Target, a YybH family protein from an unclassified Pseudomonas (possibly one domain of it): MDLKSTVQQAINKVAEAIATRCVENVLALYTPDACFLAGDQRVLPGRQAIEGYIRRLFELNINGAVFTTETVEDLGGAVLEVGSYEMFTQGRQSVVEGDYMIVWKHQEEQGWLIHRDAFSLLQESLLAPEIKG

Starting design, a 94-residue minibinder: SERERVKAELREIVADFERSLKRFVRDNPEMDLEDRIATLKRILIAYARRLMEAASPFIRKDDEEIFKEFLEALDQLHVIYVRTVREVRRAAAS

Co-folded model of the target and the binder:
């Protein structure tokens, strides 16, 4: 299986974990020292910060995602992925879409884990599904 | 040193990326909005590849310092890209 297909399968596991709505299933796909960049500038180090973001997604009723791997590059000790995503709320009434960059590391027993995660939010209103007041 | 030269190169790639994005936005005000955004993404990918080309010989040798510098540069590309897309969308909405 080529690297692009391997990476697509790895990110599909993230979509599967999101569908379970189980925070621990999603967290298990990150390295212990992973960081993520949420939106435009916040680097959030550590699993507690990532956990908080995941809990927020579930509070906003996100229960599905589709990730499309577009570009992969082998760094020798890590893999860079660039792709596009779409996330769905309950009933598919709200959709978040954008681009992402992920640095993957392969672990002998755990497989591919996310080490750096950067998602663009092109339309922020989707993450705040509030009734206009 | 060779390591310091690579660190400087990574910083210059980020600076060149920012200049390239600003130039593209300035020079293409009449381009279709979604075409502009798609082009910004292609430029992002091209510059991420330049970061990798500069850093990968060291990353392959498990150079943690260069790997950290690479990740920081990649973060900066992302921040610049997101801010530029927001700026372009905001301008188109006015």

The site lay mostly on the target's strands, where hydrophobic L37, L80, V82, M101 and V103 were flanked by charged E70, E73, D99 and R116, and by loops carrying D40 and L75. The binder covered it with helices 2 and 3. All structures and binding effects here were computed, with none measured in a laboratory. Each round mutated the best design so far, called the template, and was compared with it.

The first round combined F67K, F70W and D75F in helix 3 and was expected to reduce affinity sharply. Binder F67 had rested against target A78, K105 and H115, whereas lysine put a like charge near K105. W70 still met target L75, while F75 traded a salt bridge with target R116 for packing on L37, Q41 and A118. Either electrostatic change could have been costly, but neither was isolated.

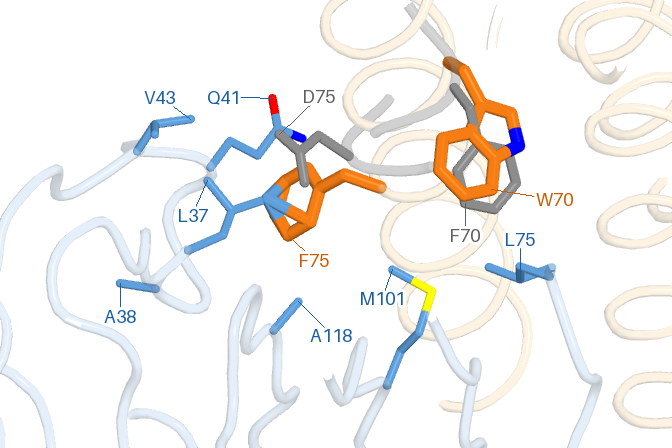
D75F and F70W near target L37, Q41, L75 and A118, with old side chains gray, new ones orange and target residues blue. In every panel, a dashed line is a polar contact in that particular model; a bond that most other predictions lack is treated as absent in the text.

Round 2 made R60M in helix 2, with a large expected reduction in affinity. Arginine had lain against target G76, but methionine only grazed L75 and G76. Binder D75 also lost its salt bridge to target R116, so the effect may have spread beyond this loop.

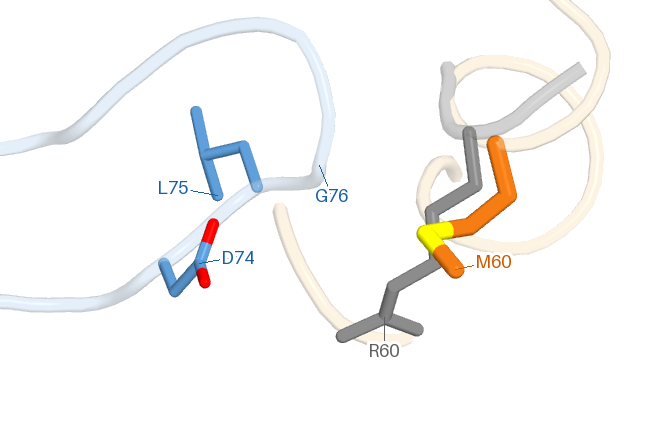
R60M beside target D74, L75 and G76.

K41D, in round 3, was also expected to reduce affinity greatly. This helix 2 lysine had formed salt bridges with target E70 and D99. Aspartate would probably be repelled by both, and the variant could not be placed on the target with confidence.

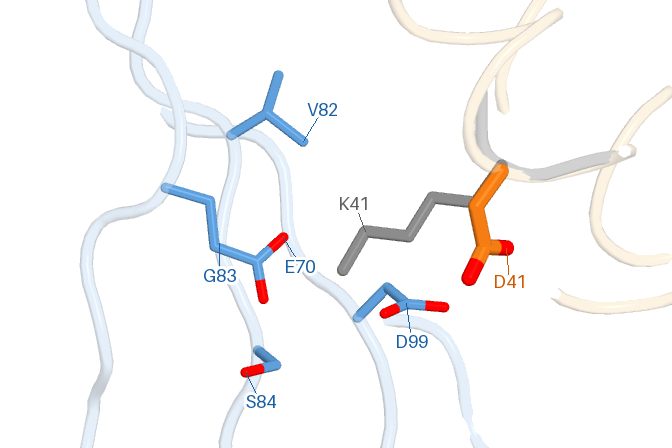
K41D near target E70 and D99, with the variant laid onto the earlier pose.

Round 4 tried L44I in helix 2, leaving expected affinity essentially unchanged. Both isomers packed against target M101, suggesting that this contact tolerated a shift in branching. The template kept leucine.

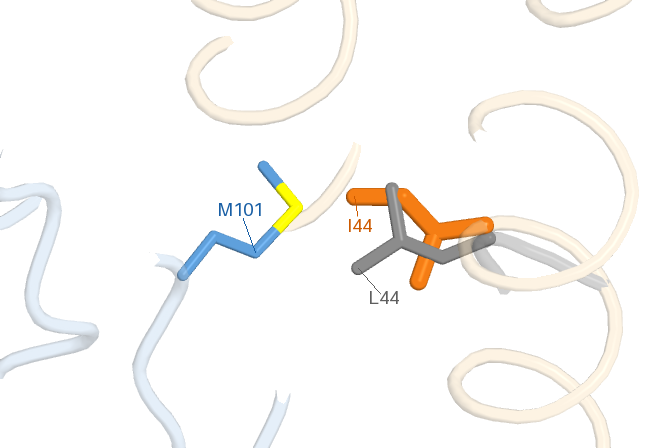
L44I beside target M101.

In round 5, R49Q, H78F and Y81M together were expected to reduce affinity substantially. On helix 2, Q49 replaced a salt bridge to target E73 with a hydrogen bond. On helix 3, F78 kept target L37, M101 and A118 and reached L80, but left F119 and S120. M81 packed on target M101, giving up tyrosine's hydrogen bond to D99. The loss could not be assigned to any one mutation.

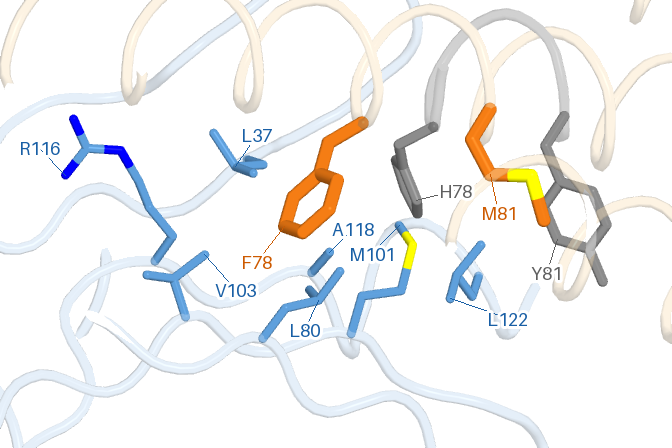
H78F and Y81M near target L37, L80, M101 and A118.

Round 6 introduced F70G, and expected affinity fell. The ring had covered target L75, which glycine could not reach, and binder M52 and R60 lost contacts nearby. Removing hydrophobic packing probably hurt, and glycine may also have made helix 3 less stable.

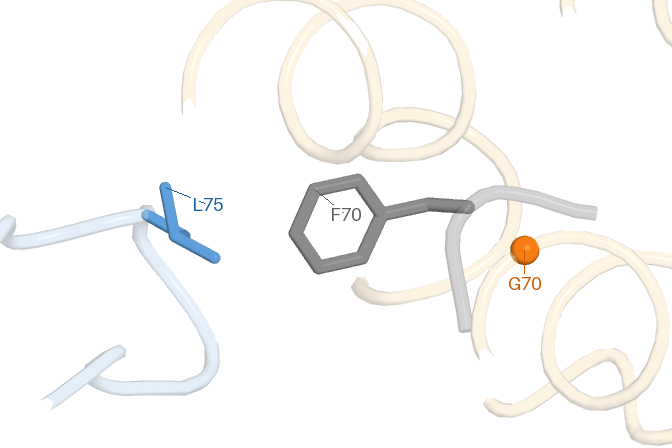
F70G beside target L75.

For K41Y, in round 7, the expected reduction in affinity was large. Tyrosine packed on target D99 and S120 but could not replace lysine's salt bridges. The binder shifted, and its R49 lost the salt bridge to target E73, suggesting that K41 helped set the whole pose.

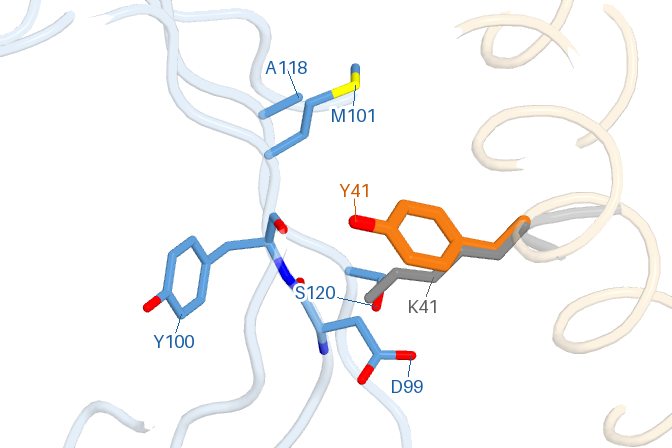
K41Y near target D99 and S120, with the old binder laid onto the new pose.

Round 8 grouped R49K, D75E and V79G, a set expected to reduce affinity. K49 preserved the salt bridge with target E73. On helix 3, E75 touched target L37 but no longer paired with R116, and G79 gave up valine's packing on target L37 and Q41. The helix 3 changes seemed the likelier causes, though the round did not separate them.

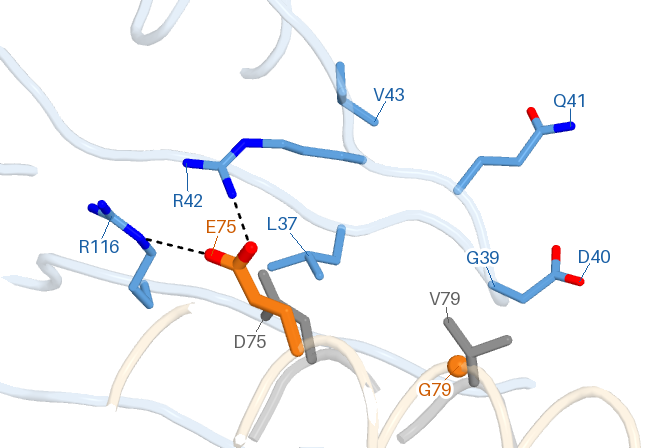
D75E and V79G near target L37, Q41 and R116.

K41I followed in round 9 and was expected to reduce affinity severely. Isoleucine offered no charge to target E70 and D99, and the model found no reliable binding position. With acidic, aromatic and aliphatic replacements all faring badly, lysine's positive charge and reach appeared to matter.

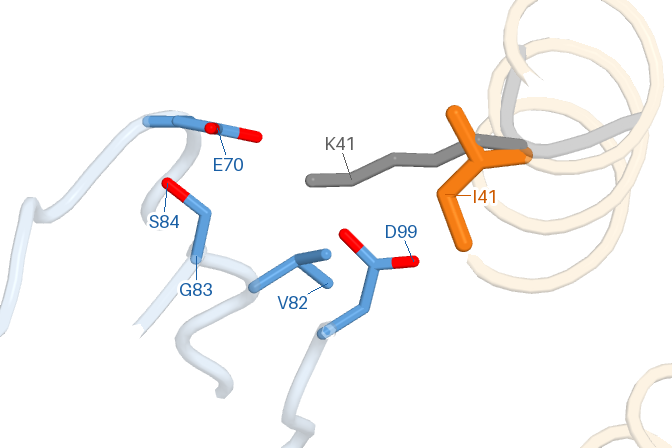
K41I near target E70 and D99, with the variant laid onto the earlier pose.

Round 10 made V85R in helix 3, which was expected to enhance affinity. Valine had made no lasting contact. Arginine formed a salt bridge with target D99, hydrogen-bonded to S120 and packed on L122, so its length and charge apparently put an idle position to use. This variant became the template.

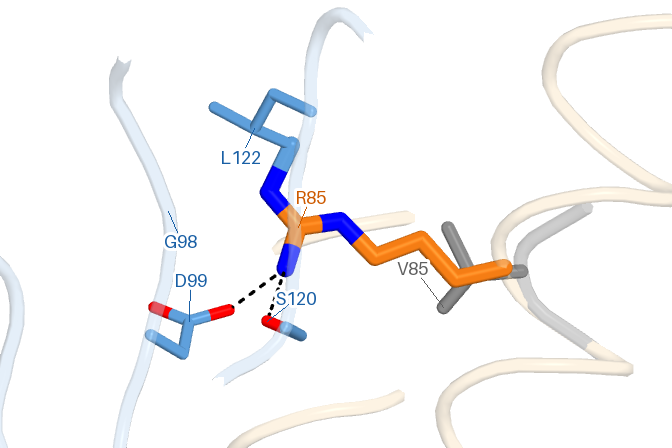
V85R near target D99, S120 and L122.

In round 11, D75E alone was expected to reduce affinity. Glutamate kept the contact with target L37 but lost the salt bridge to R116, and binder H78 lost its hydrogen bonds to the backbone of target G39 and F119. Although the charge was unchanged, the extra methylene probably misplaced the carboxylate.

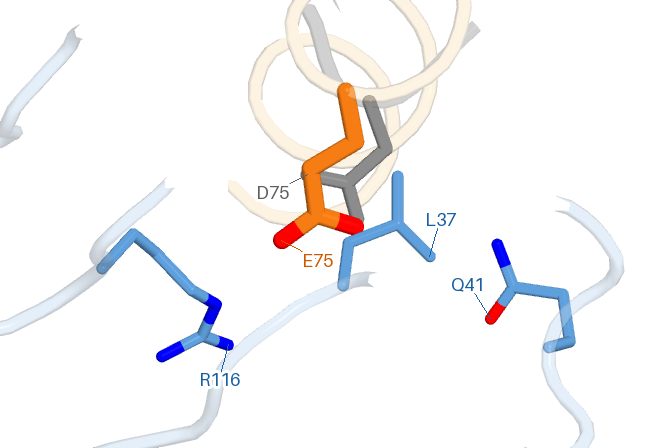
D75E near target L37, Q41 and R116.

An enhancement in affinity was expected from V79I, the helix 3 mutation of round 12. In this template valine touched target D40, and isoleucine reached L37 as well. Binder R85 gained a hydrogen bond to the backbone of target L121, while binder H78 and V82 lost contact with S120. The added methyl group plausibly filled space beside L37, and I79 was carried forward.

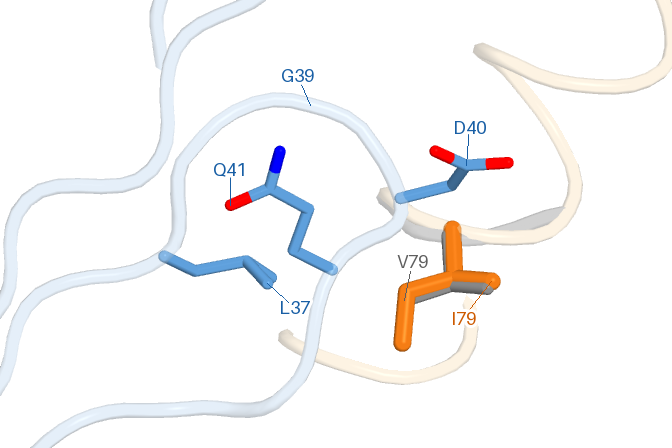
V79I near target L37, G39 and D40.

Round 13 repeated D75E on the new template, where the expected reduction in affinity was large. The salt bridge to target R116 and the hydrogen bonds from binder H78 to the target backbone disappeared again, supporting a preference for the shorter acid.

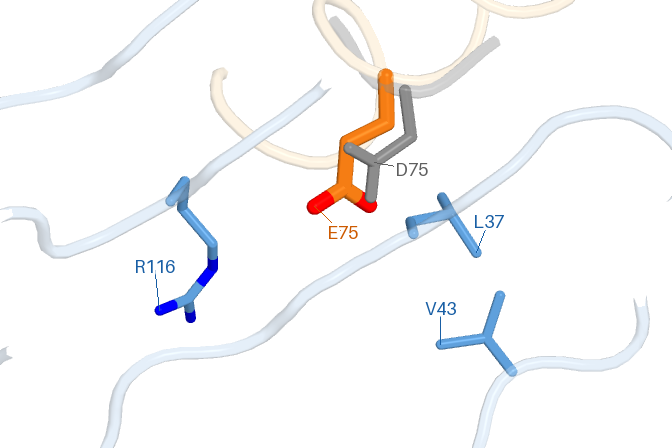
D75E near target L37, V43 and R116.

R90K, near the end of helix 3, made no appreciable difference to expected affinity in round 14. Arginine had paired with target E124, whereas lysine found no stable partner, so this peripheral salt bridge seemed to contribute little. R90 stayed in the template.

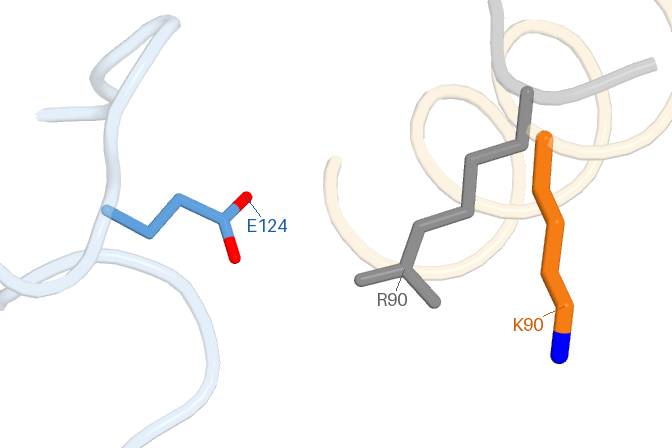
R90K beside target E124.

Round 15 tested S56A in helix 2 and was expected to reduce affinity. Serine and alanine each only brushed target L75, so the contacts did not explain the result.

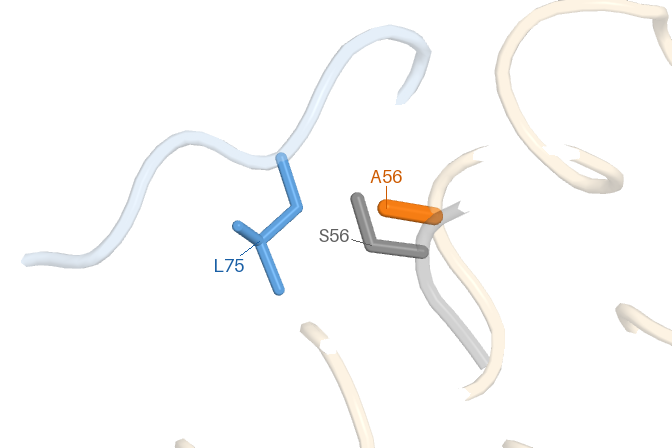
S56A beside target L75.

With F70L, H78T and R85N in round 16, expected affinity dropped steeply. All three shrank helix 3 side chains. L70 scarcely reached target L75. T78 kept target M101 and A118 but lost L37, F119 and histidine's hydrogen bonds to the backbone. N85 only skimmed target D99, forfeiting arginine's salt bridge and hydrogen bonds. Each loss could have contributed.

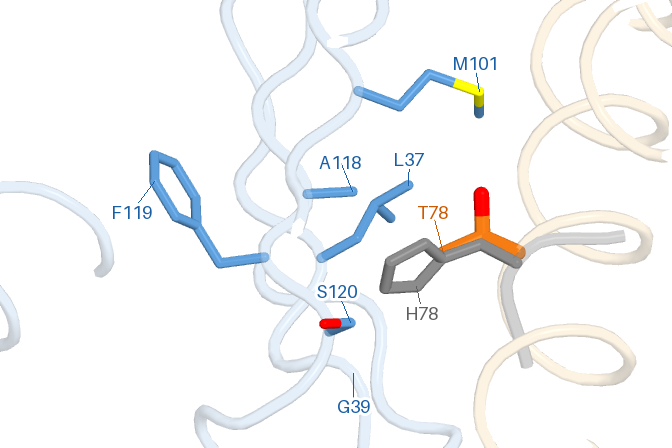
H78T near target L37, G39, M101, A118 and F119.

Round 17 combined R49Q, M52V and H78F, which together were expected to enhance affinity. Q49 hydrogen-bonded to target E73 in place of the salt bridge, and V52 in helix 2 kept target E73 and L75 while releasing L80. F78 gave up histidine's hydrogen bonds but added target Y100 and S120 to its packing on L37, M101, A118 and F119. Broader packing may have helped, although no mutation was isolated. R49Q and H78F had also appeared in round 5, so the opposite outcome could reflect keeping Y81, adding M52V or the changed template. All three mutations were kept.

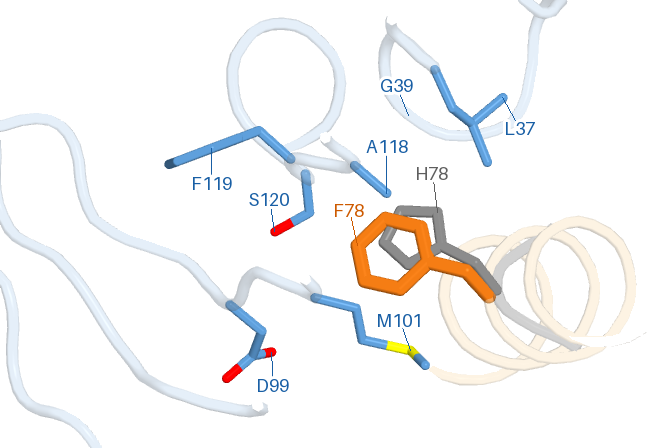
H78F near target L37, M101, A118, F119 and S120.

The round 17 design was the best overall, carrying R49Q, M52V, H78F, V79I and V85R. Its interface was modelled with confidence, and it was expected to enhance affinity greatly over the starting design.

Final design: SERERVKAELREIVADFERSLKRFVRDNPEMDLEDRIATLKRILIAYAQRLVEAASPFIRKDDEEIFKEFLEALDQLFIIYVRTRREVRRAAAS

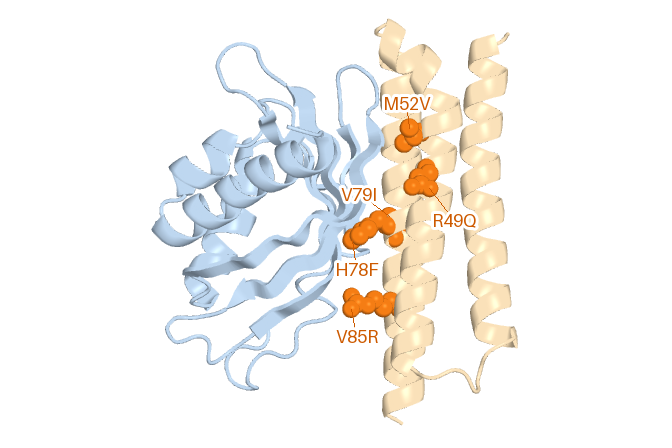
The final complex, with the target pale blue, the binder pale orange and side chains that differ from the start as orange spheres.

The predictions favored a hydrophobic center bordered by well-placed charges. The clearest preferences were binder K41 between target E70 and D99, binder R85 reaching D99, and the short acid of binder D75 facing target R116. Hydrophobic bulk suited binder position 70, with phenylalanine on target L75, and position 79, with isoleucine on L37. Position 78 accommodated a ring, histidine or phenylalanine, over target M101 and A118, and position 44 accepted leucine or isoleucine. The modelled results also favored keeping binder R60 by the target's G76 loop and, for unclear reasons, S56. Binder F67 and Y81 were changed only in combinations that fared badly, while Q49 and V52 were supported only as a set with F78.

The changes to avoid, on these predictions, were removing the positive charge at binder position 41, lengthening the acid at 75, and putting methionine at 60 or glycine at 70. Less certainly, they argued against lysine facing target K105 and against smaller side chains at binder positions 78, 79 and 85.